# Side-chain replacements in a minibinder against a bacterial phosphoribosyltransferase domain-containing protein

The target is a bacterial phosphoribosyltransferase domain-containing protein.

Target sequence: MHFRDRVDAGKQLAQALKKFQKHDGVVYALPRGGVVLGVEVARALGMPLDLLIPRKIGHPRQPEYAIGAVVENGEMVCNREEVARVDPQWFRQEVETERQEARRRRELYLGGREPAPVEGRTAIIVDDGIATGLTMEVAIRDARRRQPAHLVVAVPVAPPETVERLAREVDEFVVLDPSPYFLGAVGAYYDHFLQVTDEEVIALLRSVSSRETAKQHGFP

Starting binder: MSESEIEFPLYYVLRRDGTYTAVLIEVKGGKEKVISEVDGLKSSELEAVRKEMRKLRERLERAQ

All structures and binding outcomes here are computed predictions, and none has been measured.

## 1. Binder positions 11 and 21

The first mutant changes Y to F at position 11 and T to K at position 21. Y11, on the binder's first strand, rests against target A16 and L176, while T21, on the second, makes no lasting contact.

Predicted affinity is much higher, and this mutant becomes the incumbent. F11 stays against A16, and K21 finds no steady partner. Removing a hydroxyl may suit this nonpolar patch, though the two replacements are not tested separately.

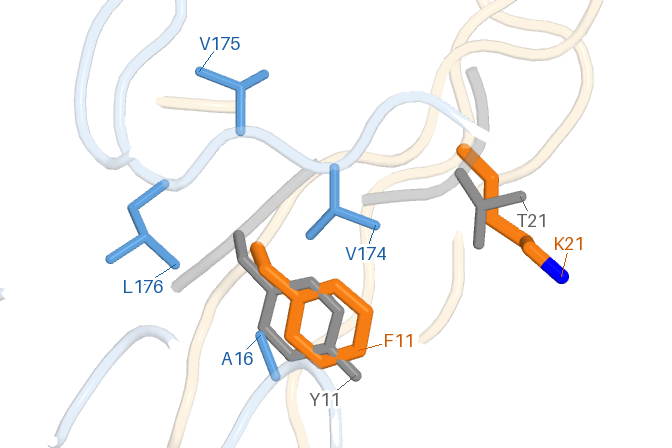
Y to F at position 11 and T to K at position 21, with old side chains gray, new ones orange, and target A16, V174, V175 and L176 blue. In every panel, a dashed line is a polar contact in that particular model; the description keeps to bonds found in a majority of the models.

## 2. Binder positions 13 and 50

Next come V to M at position 13 and R to N at position 50. V13 grazes target strand residues E172, F173 and V174. R50, on the binder's helix, forms a salt bridge with target D177 and leans on P178.

The mutant ranks far below the incumbent. M13 only brushes the target, and N50 has no stable contact. Losing the salt bridge is a plausible cost, apparently not repaid by a new hydrogen bond from binder E47 to target Y181.

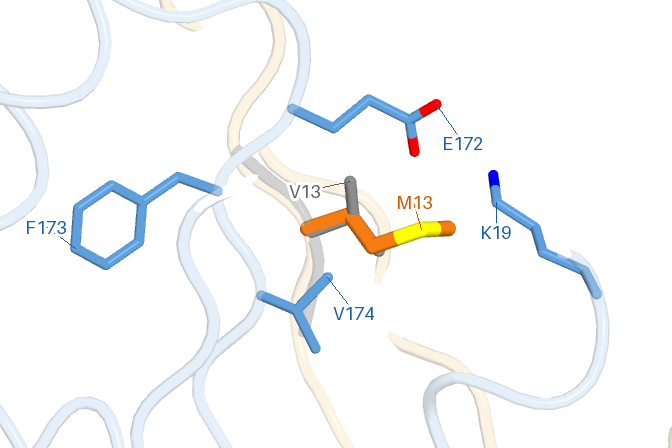
V to M at position 13, beside target K19, E172, F173 and V174.

## 3. Binder position 50

A single replacement, R to H at position 50, again alters the partner of target D177 and P178.

It is computed to be unfavorable. H50 only skims target M1, L176 and D177. Histidine is shorter than arginine and mostly neutral, so this site probably needs reach and positive charge, which asparagine also lacks.

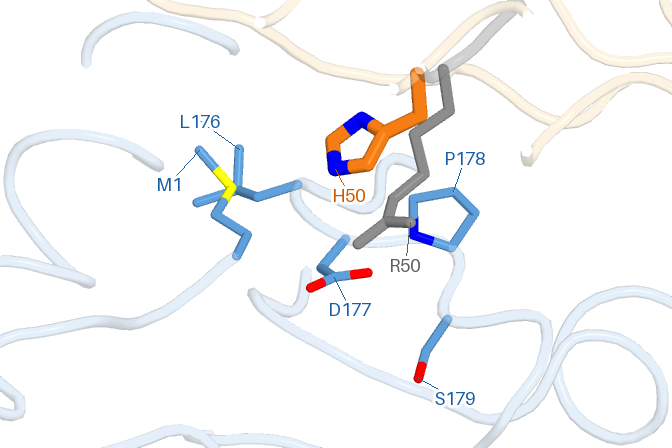
R to H at position 50, with target M1, L176, D177 and P178.

## 4. Binder position 16

This mutant changes R to N at position 16, in a binder loop. R16 forms a salt bridge with target D171 and a hydrogen bond to the V170 backbone, but sits near the target's positive R144.

Predicted affinity is lower. N16 hardly reaches V170 and D171, and binder E7 loses its hydrogen bond to target Q15. The arginine's bonds seem to outweigh any repulsion from R144.

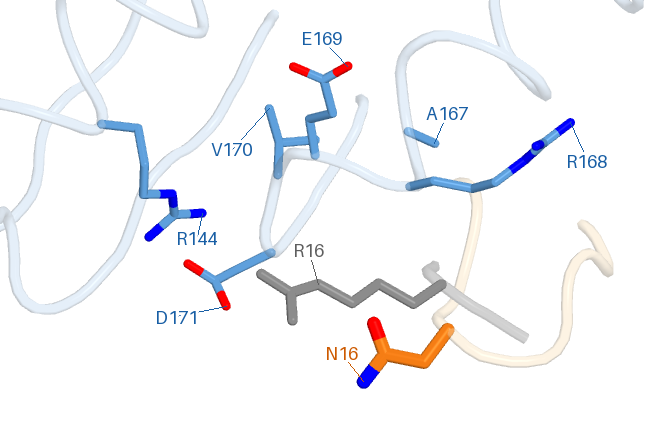
R to N at position 16, near target R144, V170 and D171.

## 5. Binder positions 12 and 54

Here Y to P at position 12 accompanies R to F at position 54. Y12 pairs its backbone with that of target V175 and lies against V175, L176 and P178. R54, on the helix, just grazes target M1.

The pair ranks far lower, and no reliable binding arrangement emerges. Proline lacks an amide hydrogen and fits poorly in a strand, so disrupted pairing with V175 is the likeliest cause.

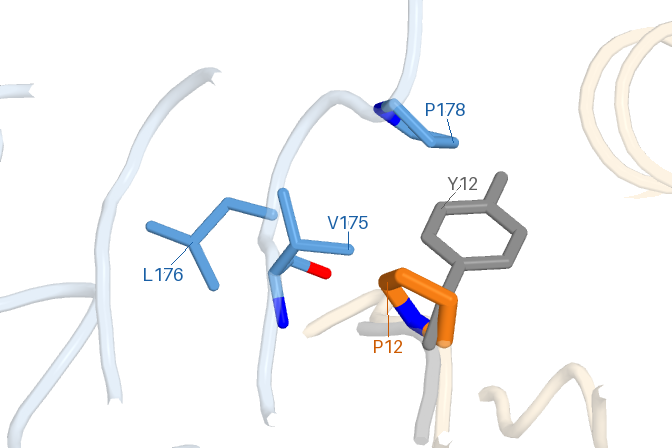
Y to P at position 12, overlaid on the incumbent's pose beside target V175, L176 and P178.

## 6. Binder positions 7 and 12

Y to P at position 12 returns, now with E to S at position 7. E7 hydrogen-bonds to target Q15, and Y12 pairs with target V175.

Predicted affinity is again far lower, and the binder cannot be placed with confidence. Proline is common to both mutants, which strengthens the case against it, although it never appears alone.

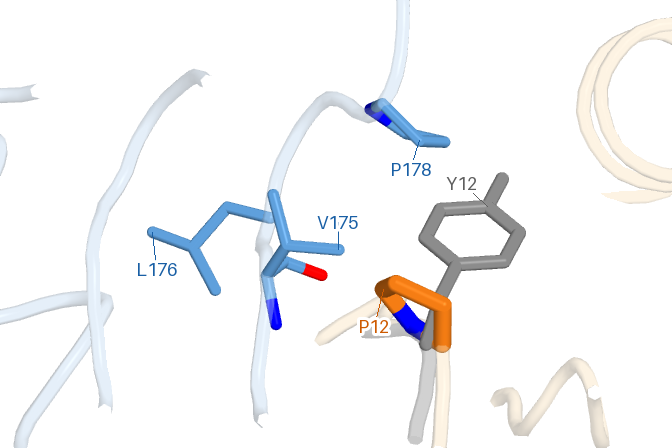
Y to P at position 12, with this mutant superposed on the incumbent's pose near target V175, L176 and P178.

## 7. Binder positions 13 and 43

The replacements are V to A at position 13 and S to H at position 43. V13 lightly touches target E172 through V174, and S43, on the helix, hydrogen-bonds to target E164.

Together they are computed to be strongly unfavorable. Yet A13 sits against E172, and H43 both bonds to E164 and rests on it. Binder E7 loses its bond to target Q15, but the contacts do not readily explain so large a drop.

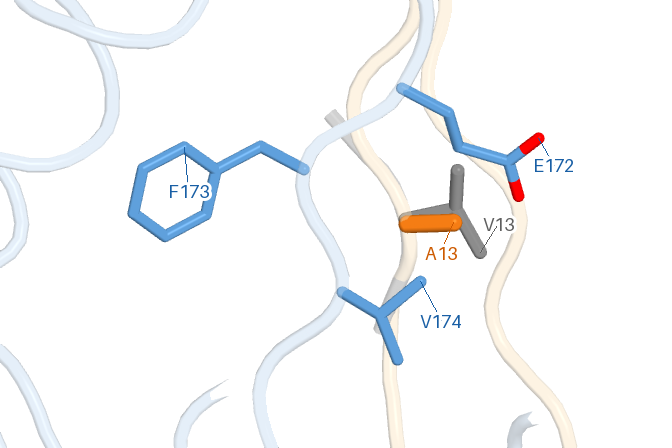
V to A at position 13, facing target E172, F173 and V174.

## 8. Binder positions 14 and 57

This mutant combines L to D at position 14 with R to L at position 57. L14 pairs its backbone with target F173 and nestles against V163, E164 and A167 on a target helix. R57 brushes target M1 and Q12.

It ranks far lower, with no dependable model of the complex. Aspartate would put a negative charge on a largely nonpolar surface beside E164, which is probably the greater problem.

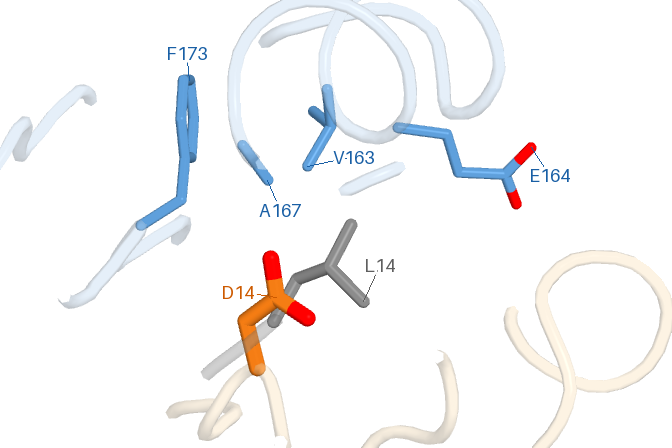
L to D at position 14, laid onto the incumbent's pose among target V163, E164, A167 and F173.

## 9. Binder position 32

The only replacement is E to Q at position 32, on the third strand, where E32 lies against target K18.

Predicted affinity is much higher, making this the new incumbent. Q32 keeps the K18 contact and hydrogen-bonds to both the backbone and side chain of target Q15. Binder V27 also settles against Q15, while E7 lets go of it. Glutamine's amide can donate hydrogen bonds where a carboxylate cannot, which likely explains the gain.

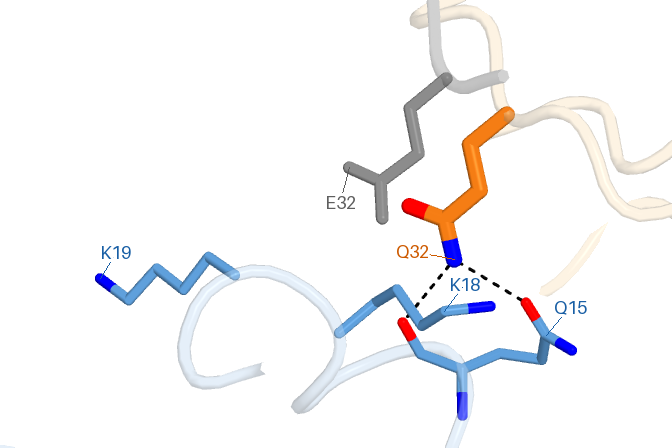
E to Q at position 32, with target Q15, K18 and K19.

## 10. Binder positions 9 and 43

Now P to I at position 9 joins S to P at position 43. P9, on the first strand, contacts target Q15, and S43 hydrogen-bonds to target E164.

The mutant ranks higher, and both replacements carry forward. I9 covers target Q12 as well as Q15, and P43 rests on E164 without the hydrogen bond. Binder I25 now meets Q15, and binder R50 reaches target P180. Isoleucine plausibly offers better strand geometry and more nonpolar surface, and proline is often tolerated at the start of a helix, so either could contribute.

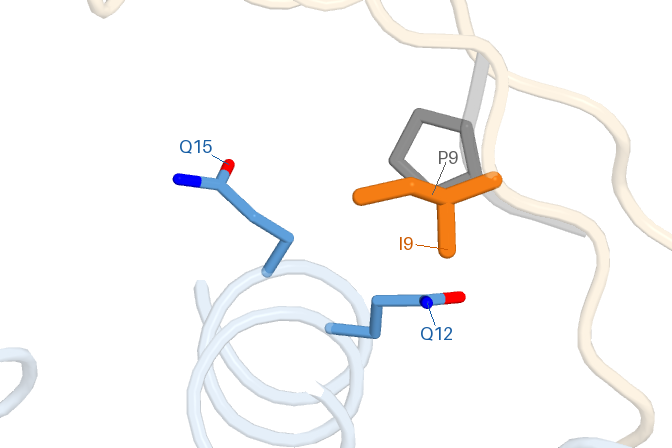
P to I at position 9, against target Q12 and Q15.

## 11. Binder positions 12 and 57

This mutant carries Y to I at position 12 and R to L at position 57. Y12 pairs with target V175 and covers L176 and P178, while R57 grazes target Q12.

Predicted affinity is essentially unchanged, so the incumbent stays. I12 keeps the backbone bond but not the ring's contacts, L57 has no steady partner, and binder L10 gains a backbone bond with target D177. Set beside the proline mutants, this suggests that the backbone matters most at position 12. It also points to aspartate as the trouble in mutant 8.

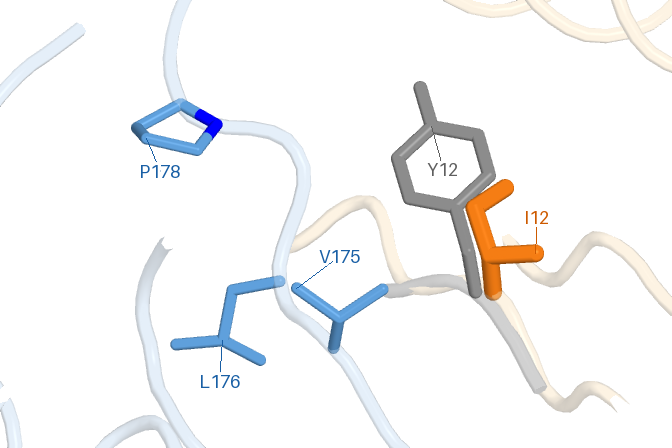
Y to I at position 12, beside target V175, L176 and P178.

## 12. Binder positions 14 and 21

Here the replacements are L to P at position 14 and K to L at position 21. L14 pairs with target F173 and contacts V163, E164 and A167, whereas K21 has no regular partner.

The combination is computed to be highly unfavorable, and the binder's placement becomes uncertain. Proline probably spoils both the strand pairing and the fit against the target helix.

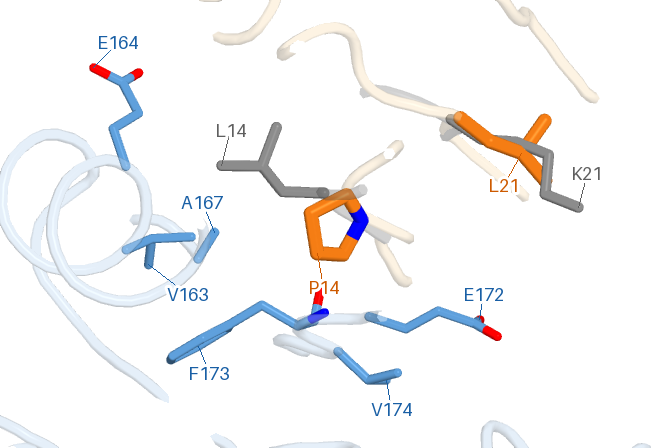
L to P at position 14 and K to L at position 21, overlaid on the incumbent's pose with target V163, E164, A167 and F173.

## 13. Binder positions 9 and 43

I to A at position 9 comes with P to D at position 43. I9 lies across target Q12 and Q15, and P43 touches target E164.

This mutant ranks far lower. A9 scarcely reaches Q15, D43 brings a like charge close to E164, and binder Y20 loses its hold on target V163 and E164. Lost packing and charge repulsion may both contribute.

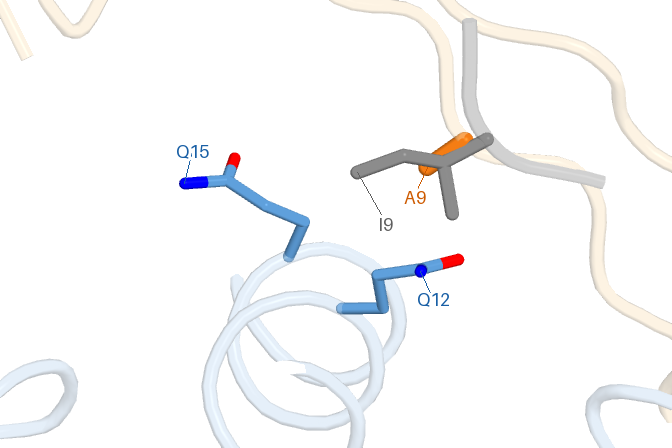
I to A at position 9, near target Q12 and Q15.

## 14. Binder positions 11 and 13

The first strand takes F to V at position 11 and V to Y at position 13. In the incumbent, F11 contacts target A16 and L176, and V13 contacts target E172.

Predicted affinity is lower. V11 keeps the same partners, while Y13 hydrogen-bonds to the A16 backbone and lies against target K19, E172 and V174. Elsewhere, binder Y20 slips off target V163, and binder I25 off target Q15. Valine may fill its patch less well, or tyrosine may shift the binder, but the contacts leave the cause unsettled.

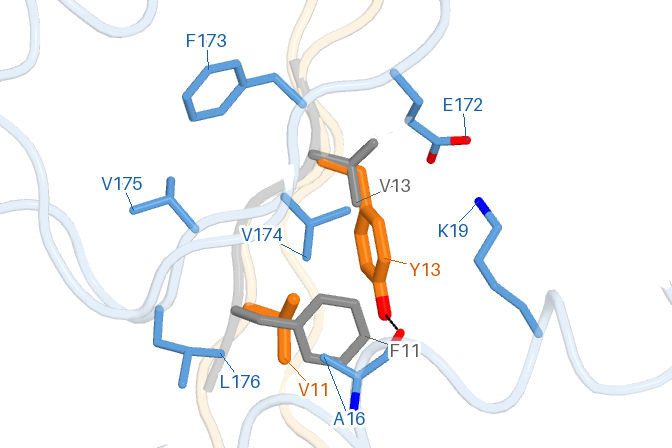
V to Y at position 13 and F to V at position 11, with target A16, K19, E172, V174 and L176.

## 15. Binder positions 11 and 50

This mutant pairs F to D at position 11 with R to L at position 50. F11 sits on target A16 and L176, and R50 bridges to target D177 while lying along P178 and P180.

It ranks far lower and yields no trustworthy bound structure. Placing a charge on the nonpolar patch and removing the salt bridge are both likely penalties.

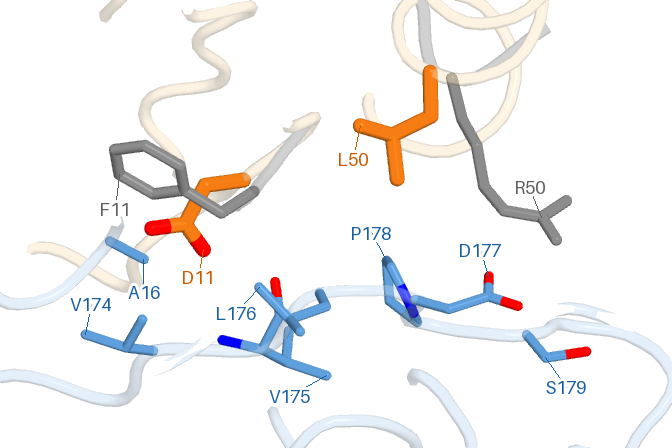
F to D at position 11 and R to L at position 50, superposed on the incumbent's pose with target A16, L176, D177 and P178.

## The final design and what the target wants

The best design is mutant 10, which carries I9, F11, K21, Q32 and P43. It ranks far above the start, and its interface is predicted with confidence.

Final sequence: MSESEIEFILFYVLRRDGTYKAVLIEVKGGKQKVISEVDGLKPSELEAVRKEMRKLRERLERAQ

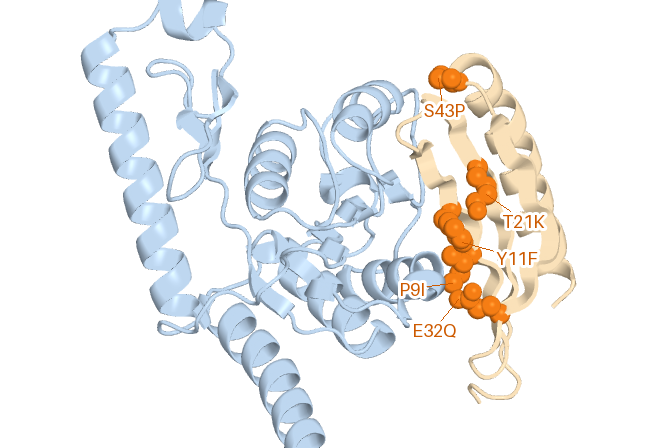
The final complex, with the target pale blue, the binder pale orange, and side chains that differ from the start as orange spheres.

The predictions favor a binder strand that pairs with the target's own, through the backbones of positions 12 and 14 opposite target V175 and F173. Along it they favor nonpolar side chains: isoleucine at 9 over target Q12 and Q15, phenylalanine at 11 on A16 and L176, and leucine at 14 against V163 and A167. Position 12 appears to accept tyrosine or isoleucine. Valine is the safest choice at 13, though its alternatives appear only alongside other replacements.

Around that strand, the predictions favor glutamine at 32 for target Q15, and arginines at 16 and 50 for target D171 and D177. Binder Y20 and P43 cover target E164. The predictions disfavor giving up either arginine, and they rank mutants far lower when they carry proline at 12 or 14, or aspartate at 11, 14 or 43.